# Mutating a nanobody against Mediator subunit 11

The target is Mediator of RNA polymerase II transcription subunit 11.

Target sequence: MATYSLANERLRALEDIEREIGAILQNAGTVILELSKEKSNERLLDRQAAAFTASVQHVEAELSAQIRYLTQPPCAIMDSHSRKK

Starting nanobody, numbered sequentially along the chain: EVQLLESGGGLVQPGGSLRLSCAASGRTDSISRMGWFRQAPGKGREFVATIRWRFGTAYYGDSVKGRFTISRDNSKNTAYLQMNSLRAEDTAVYYCAAELLTTGPSGSTVLYEYWGQGTQVTVSS

Here is the predicted structure of the unmutated complex.
């Protein structure tokens, strides 16, 4: 019963990560095209650079969490090096 | 088209708190993420906090983690940024931004395609 719901949620998360990676690549293309213009829109470039950085960080964090869940042994979670305040 | 209206900026003393609001209107059913960015005088635009609209998952920049909280109200299409323990270095224009799901026929995709006009936050004694 619950197995369907958990698998479905994981699949949705992976699909969102994939979609976001695609959007990051398209954003990079848009920035490159804007930089090739005679008169580049500096405000657009500034906004898109900040957006690119934020999205890459989000994808890295979420993808790492998915990979760590699949490969991390339980005892590694108790490593004092990853302690929180 | 999505329109973003920011509010809640102002002058506050160090250690104080402010709450920013960003109300979205228009095609709000396509919003994927909403977020806050800031720009201090003479500096580039900096990521502050974002929230995934569907899941409610929040992400924070290192300089504000633990002090700022982003939240959302789907029924009002509004994102909030609660800023606590404000410091002088938090002085900036804060911009709300929204990213839509890329489902259109154009294929043109811009991360955080829609931006508000900005609201000034000044932290000064």
């Amino acid at each position: 019963m619950a197995t369907y719901s958990l698998a479905n949620e994981r699949l949705r998360a992976l699909e969102d990560i994939e979609r976001e990676i695609g959007a990051i690549l398209q954003n990079a293309g848009t920035v490159i095209l804007e930089l090739s213009k005679e008169k580049s829109n500096e405000r657009l470039l500034d906004r898109q650079a900040a957006a690119f950085t934020a999205s890459v960080q989000h994808v890295e964090a979420e993808l790492s969490a998915q990979i760590r869940y699949l490969t991390q042994p339980p005892c590694a979670i108790m490593d004092s090096h990853s302690r929180k305040k | 088209e999505v329109q973003l209206l920011e509010s809640g900026g102002g002058l506050v003393q160090p250690g104080g708190s402010l709450r920013l609001s960003c109300a979205a209107s228009g095609r709000t059913d396509s919003i994927s993420r909403m977020g806050w960015f800031r720009q201090a005088p003479g500096k580039g635009r900096e990521f502050v906090a974002t929230i995934r609209w569907r899941f409610g998952t929040a992400y924070y920049g290192d300089s504000v983690k633990g002090r700022f909280t982003i939240s959302r109200d789907n029924s009002k299409n509004t994102a909030y940024l609660q800023m606590n323990s404000l410091r002088a270095e938090d002085t900036a224009v804060y911009y709300c931004a929204a990213e839509l799901l890329t489902t259109g026929p154009s294929g043109s995709t811009v991360l955080y395609e829609y931006w508000g006009q900005g609201t000034q936050v000044t932290v000064s004694s």

All structures and binding outcomes here are computed predictions, not measurements.

## Phe55 to Ile, Tyr59 to His, Tyr112 to Trp

What happens when three of the nanobody's aromatics change, two in CDR2 and one in CDR3? Their contacts are unknown, since the starting design has no reliable pose. The calculation disfavors this candidate. It too lacks a dependable pose, so the start remains the incumbent.

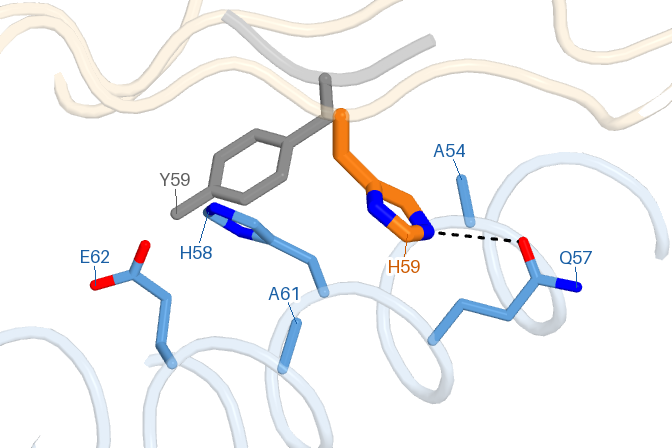
Tyr59 to His near target Gln57, His58 and Ala61, with the old side chain gray, the new one orange and target residues blue. Only one of the repeated predictions is pictured each time, with dashes for its possible hydrogen bonds; only those that persist from model to model count as bonds in the text.

## Arg54 to Gln, Phe55 to Lys, Glu99 to Asp

How about moving a positive charge along CDR2 and shortening a CDR3 acid? Again, the old residues have no known partners. The candidate is predicted to bind more weakly, and its placement is too uncertain to say why.

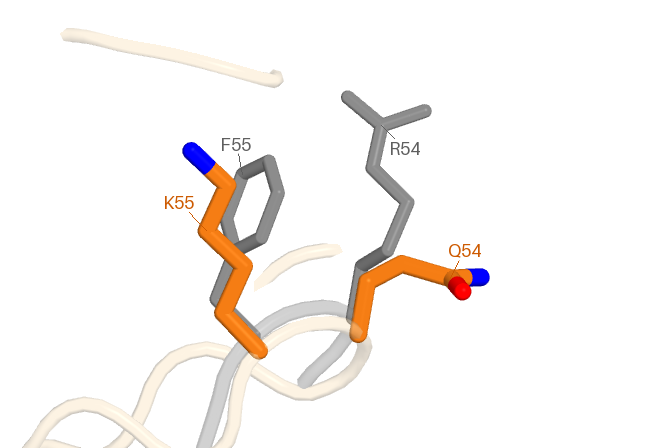
Phe55 to Lys and Arg54 to Gln, with the incumbent laid onto the candidate's pose and no target residue close enough to draw.

## Tyr59 to Phe, Ser108 to Tyr

What if CDR2 loses a hydroxyl and CDR3 gains a ring, at positions with no established contacts? The calculation strongly favors this candidate, which becomes the incumbent. A credible pose appears, with Phe59 against target Gln57, His58 and Ala61, and Tyr108 against target Gln26. The rings plausibly anchor the nanobody on separate helical stretches, though their contributions cannot be separated here.

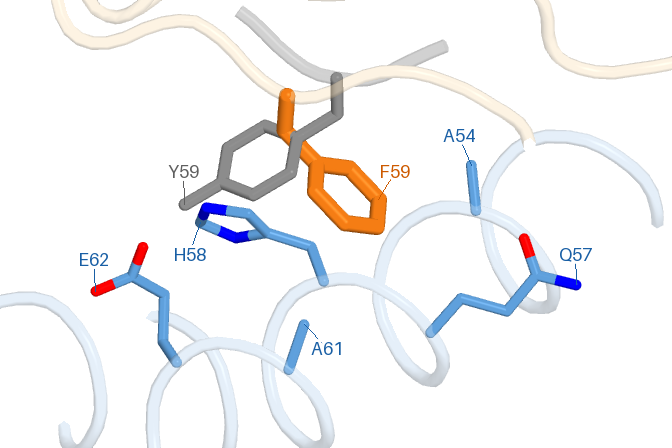
Tyr59 to Phe beside target Gln57, His58 and Ala61.

## Arg52 to Val, Tyr112 to Pro

How do two compact, nonpolar replacements fare? In CDR2, Arg52 forms a salt bridge with target Glu20, while Tyr112 in CDR3 rests on target Ala51. Predicted binding is much weaker, and the pose becomes unreliable. Losing the charge pair or the ring could be responsible, as could proline's constraint on the backbone.

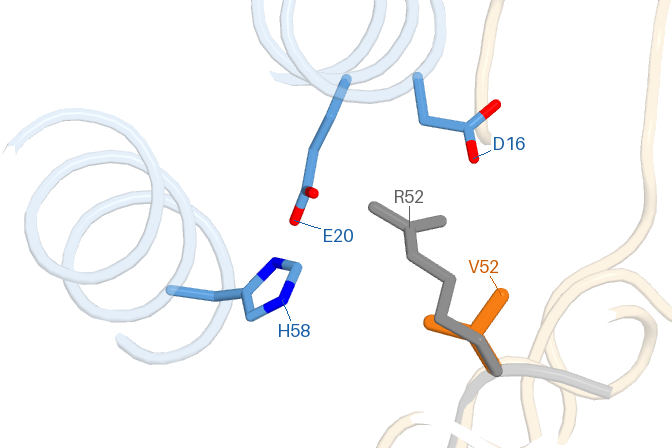
Arg52 to Val, laid onto the incumbent's pose, near target Asp16, Glu20 and His58.

## Asp29 to Phe, Ser32 to Asn, Leu101 to Val

What comes of changing two CDR1 residues and one CDR3 residue that have no consistent target contact? The candidate is predicted to bind more tightly, and all three mutations carry forward. The replacements make no lasting contact either, so the gain is unexplained, although an effect on loop shape is possible.

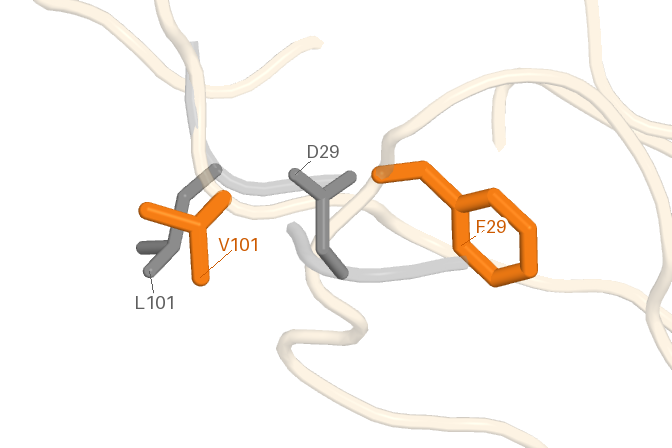
Leu101 to Val and Asp29 to Phe, with no target residue near enough to show.

## Arg33 to Lys, Tyr108 to Phe

What do two conservative swaps do? Arg33 in CDR1 pairs with target Glu20 and hydrogen-bonds to target Ser55, while Tyr108 lies against target Gly22. Predicted binding is about the same, and the incumbent stays.

Lys33 keeps the salt bridge and hydrogen-bonds to target His58, while Phe108 meets target Gln26. Elsewhere, the binder's Asn32 gains a hydrogen bond to target Glu20, its Thr50 meets target His58, and its Arg52 meets target Asp16. Retaining the charge and the ring may be enough.

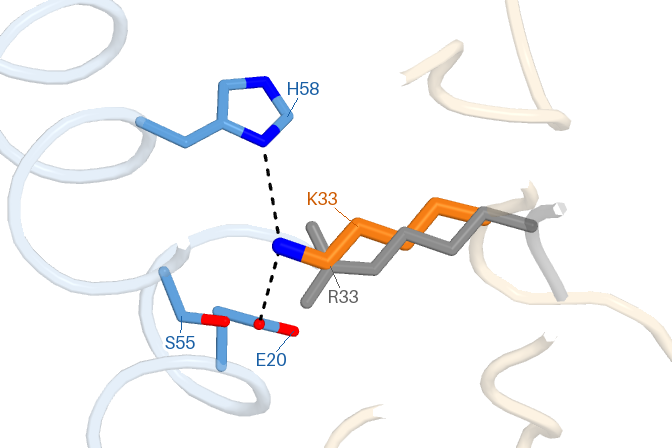
Arg33 to Lys among target Glu20, Ser55 and His58.

## Arg52 to Asn, Phe59 to Tyr

What if CDR2 gives up a charge and regains its hydroxyl? Arg52 pairs with target Glu20, and Phe59 covers target Gln57, His58 and Ala61. The calculation sees little difference, so neither mutation is kept.

Asn52 has no regular partner, while Tyr59 preserves the packing and adds a hydrogen bond to the target's Gln57 backbone. Either the salt bridge is dispensable or the new bond offsets its loss. Tolerance of Tyr59 also hints that Tyr108 drove the earlier large gain.

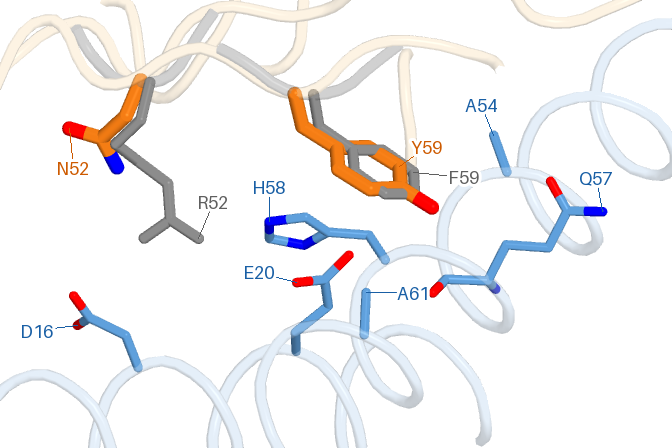
Phe59 to Tyr and Arg52 to Asn, with target Asp16, Glu20, Gln57, His58 and Ala61.

## Arg33 to His, Leu111 to Ile

How does the interface respond to histidine in CDR1 and a leucine isomer in CDR3? Arg33 engages target Glu20 and Ser55, and Leu111 nestles among target Ala23, Ile24, Asn27, Ala51 and Ser55. This candidate is strongly disfavored, with no trustworthy pose. Histidine, short and mostly neutral, is probably a poor partner for the acid, and isoleucine's branch near the backbone may not fit the pocket.

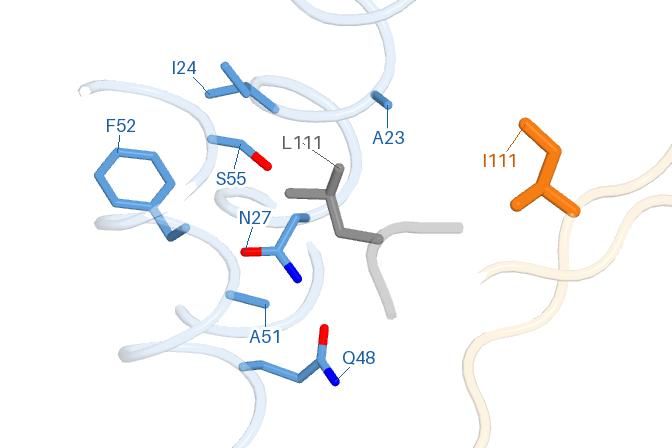
Leu111 to Ile, laid onto the incumbent's pose, among target Ala23, Ile24, Asn27, Ala51 and Ser55.

## Arg54 to Asp, Thr109 to Pro

What follows from reversing a CDR2 charge and stiffening CDR3? Arg54 sits near the likewise positive target Arg12, and Thr109 only grazes target Ala23. Tighter binding is predicted, making this the new incumbent.

Asp54 finds no stable partner, but the like-charge pairing is gone. Pro109 packs against target Arg19, and its backbone hydrogen-bonds to target Gln26. The binder's Tyr108 also reaches target Arg19, while its Arg52 loses the bridge to target Glu20. Reduced repulsion and a better-seated loop could both contribute.

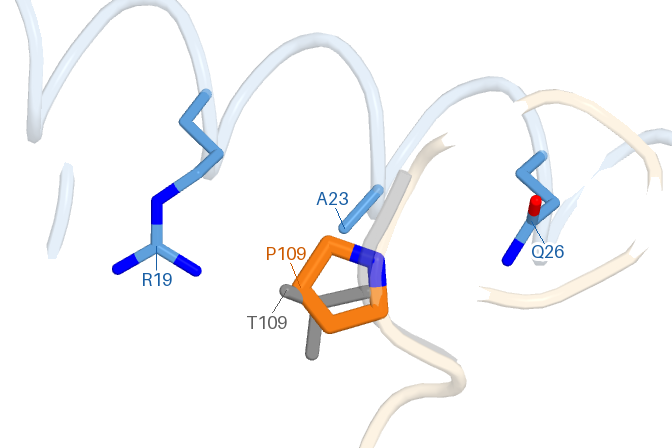
Thr109 to Pro beside target Arg19, Ala23 and Gln26.

## Phe59 to His, Leu111 to Asn

What happens when two hydrophobic contacts turn polar? Phe59 lies on target Gln57, His58 and Ala61, and Leu111 fills the pocket by target Ala23, Ile24 and Ala51. The candidate is predicted to bind far more weakly and has no convincing pose. Burying an amide in that largely nonpolar pocket is probably costly, though His59 may share the blame.

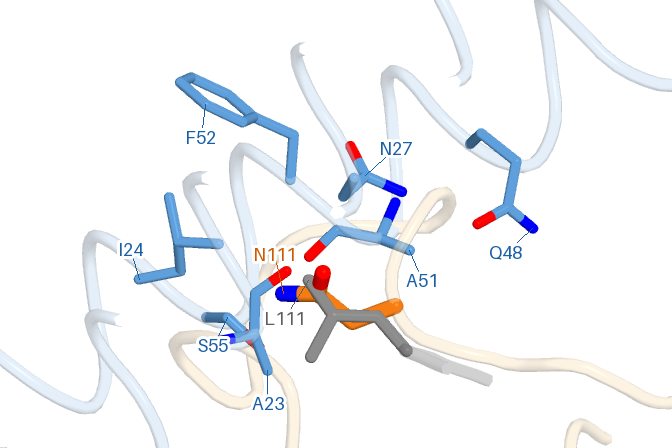
Leu111 to Asn, overlaid on the incumbent's pose, with target Ala23, Ile24, Asn27 and Ala51.

## Tyr108 to Gln, Leu111 to Asn

What about two amides in CDR3? Leu111 occupies its pocket, while Tyr108 spans target Arg19, Gly22 and Ala23 and hydrogen-bonds through its backbone to target Gln26. The calculation heavily disfavors the pair and cannot settle on a pose. Glutamine could keep the backbone bond, so lost nonpolar packing is the likelier problem.

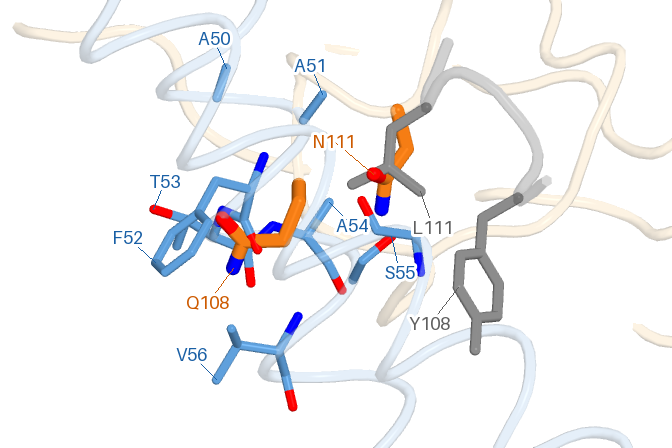
Leu111 to Asn and Tyr108 to Gln, overlaid on the incumbent's pose, near target Ala23, Ala51, Phe52 and Ser55.

## Tyr108 to Gln, Leu111 to Arg

How does a long, charged residue do in Leu111's pocket, with glutamine again replacing the ring on target Gly22? Predicted binding drops sharply, leaving no reliable pose. The pocket offers arginine no acidic partner, although Gln108 could also account for the loss.

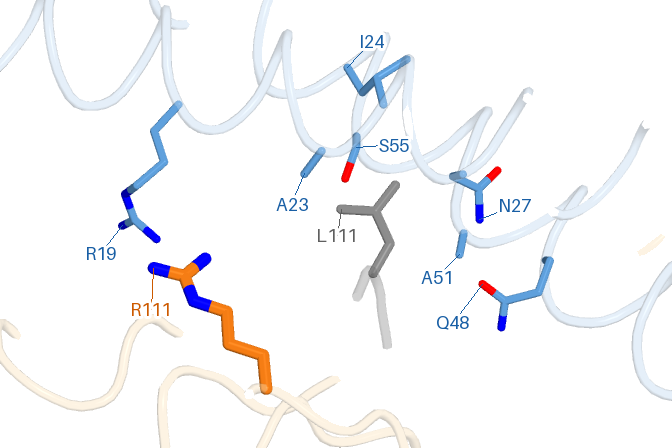
Leu111 to Arg, set onto the incumbent's pose, with target Arg19, Ala23, Ile24 and Asn27.

## Ser106 to Asn, Leu111 to Phe, Tyr112 to Gly

What if bulk is redistributed along CDR3? Ser106 touches and hydrogen-bonds to target Gln26, while Leu111 and Tyr112 both contact target Ala51. The candidate is strongly disfavored, and its position is uncertain. Phenylalanine may crowd the pocket, while glycine removes a packing surface and may loosen the loop.

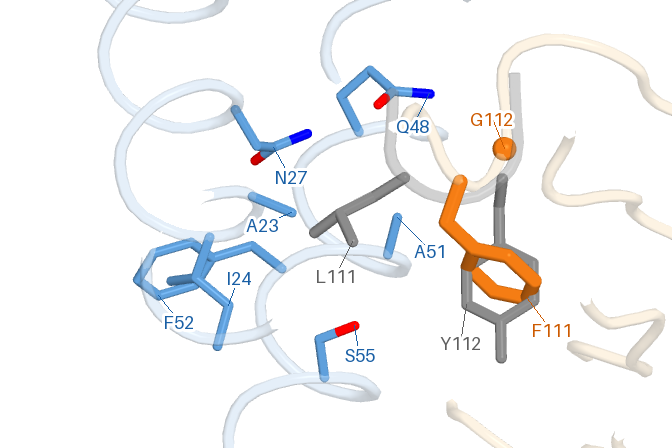
Leu111 to Phe and Tyr112 to Gly, set onto the incumbent's pose, near target Ile24, Asn27, Ala51 and Phe52.

## Phe59 to Ser, Pro109 to His

What do polar replacements do at Phe59, which covers target Gln57, His58 and Ala61, and Pro109, which contacts target Arg19 and Gln26? Weaker binding is predicted. Ser59 only brushes target His58, and His109 keeps the backbone bond to target Gln26 but loses the packing on target Arg19. Reduced packing at both sites is the likely cost.

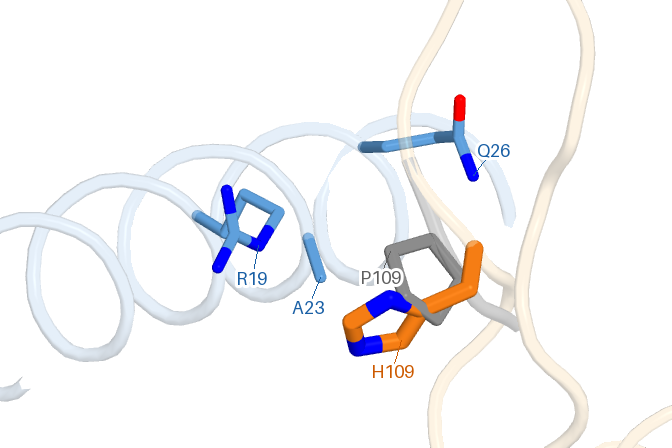
Pro109 to His beside target Arg19, Ala23 and Gln26.

## Arg52 to Gly, Gly104 to Tyr, Tyr112 to Arg

What comes of shuffling size and charge across CDR2 and CDR3? Arg52 now pairs with target Asp16, Gly104 skims target Gln26, and Tyr112 rests on target Ala51. The calculation disfavors the candidate by a wide margin. The nanobody docks differently, and none of the new residues holds a target contact. Losing both the salt bridge and the ring may undermine the incumbent's arrangement.

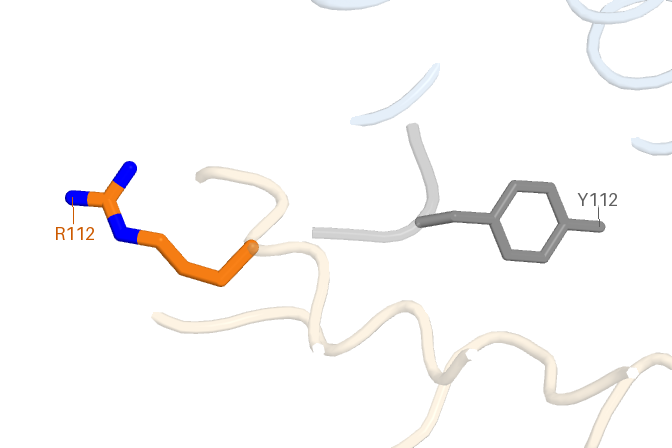
Tyr112 to Arg, with the incumbent laid onto the candidate's pose and no target residue within drawing range.

## Tyr108 to Thr, Leu111 to Phe

Can an aromatic ring move from one CDR3 site to another? Tyr108 covers target Arg19, Gly22 and Ala23, and Leu111 sits between target Ile24 and Ala51. The candidate is predicted to bind much more weakly, without a dependable pose. Threonine may cover too little surface, and phenylalanine may be too bulky.

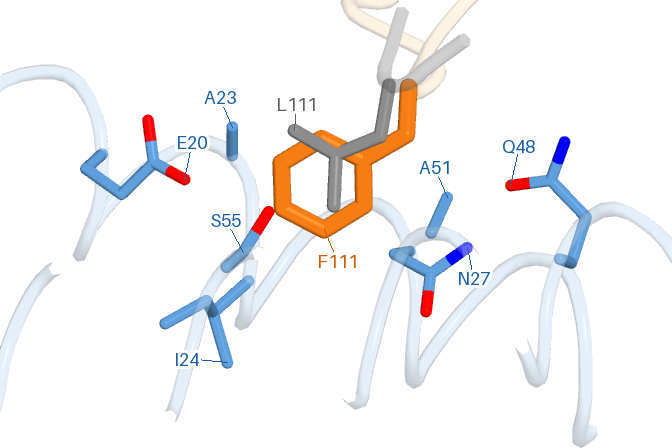
Leu111 to Phe among target Ala23, Ile24, Asn27, Ala51 and Ser55.

## What this target wants

The best design carries Phe29, Asn32, Asp54, Phe59, Val101, Tyr108 and Pro109. It has a well-defined modelled interface and is predicted to bind far more tightly than the start.

Its sequence: EVQLLESGGGLVQPGGSLRLSCAASGRTFSINRMGWFRQAPGKGREFVATIRWDFGTAFYGDSVKGRFTISRDNSKNTAYLQMNSLRAEDTAVYYCAAELVTTGPSGYPVLYEYWGQGTQVTVSS

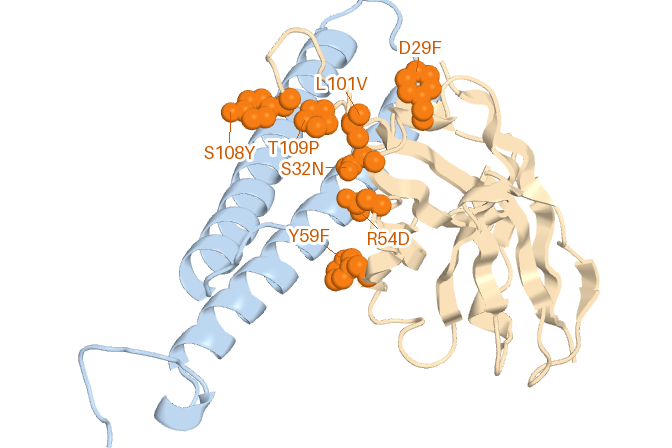
The whole complex, with the target pale blue, the nanobody pale orange and side chains that differ from the start as orange spheres.

The predictions favor a CDR3 that packs closely against the target's helices. That means an aromatic at 108 over target Arg19, Gly22 and Ala23, proline at 109, leucine in the pocket at 111, and tyrosine at 112 on target Ala51. Ser106 and the backbone at 108 and 109 supply hydrogen bonds to target Gln26.

Outside CDR3, they favor Phe or Tyr at 59 against target Gln57, His58 and Ala61, and Arg or Lys at 33 facing target Glu20. The binder's Arg52 pairs with target Asp16 but may be less essential. The framework, never mutated here, also contributes: Phe37, Arg45, Phe47 and Trp115 meet the target between Asp46 and Ala54, where Arg45 forms a salt bridge with target Asp46.

The calculations argue against replacing Leu111, giving up the aromatics at 59, 108 or 112, removing the charge at 33, or leaving a positive charge at 54 near target Arg12. Every candidate changes several residues at once, so each single-position preference remains an inference.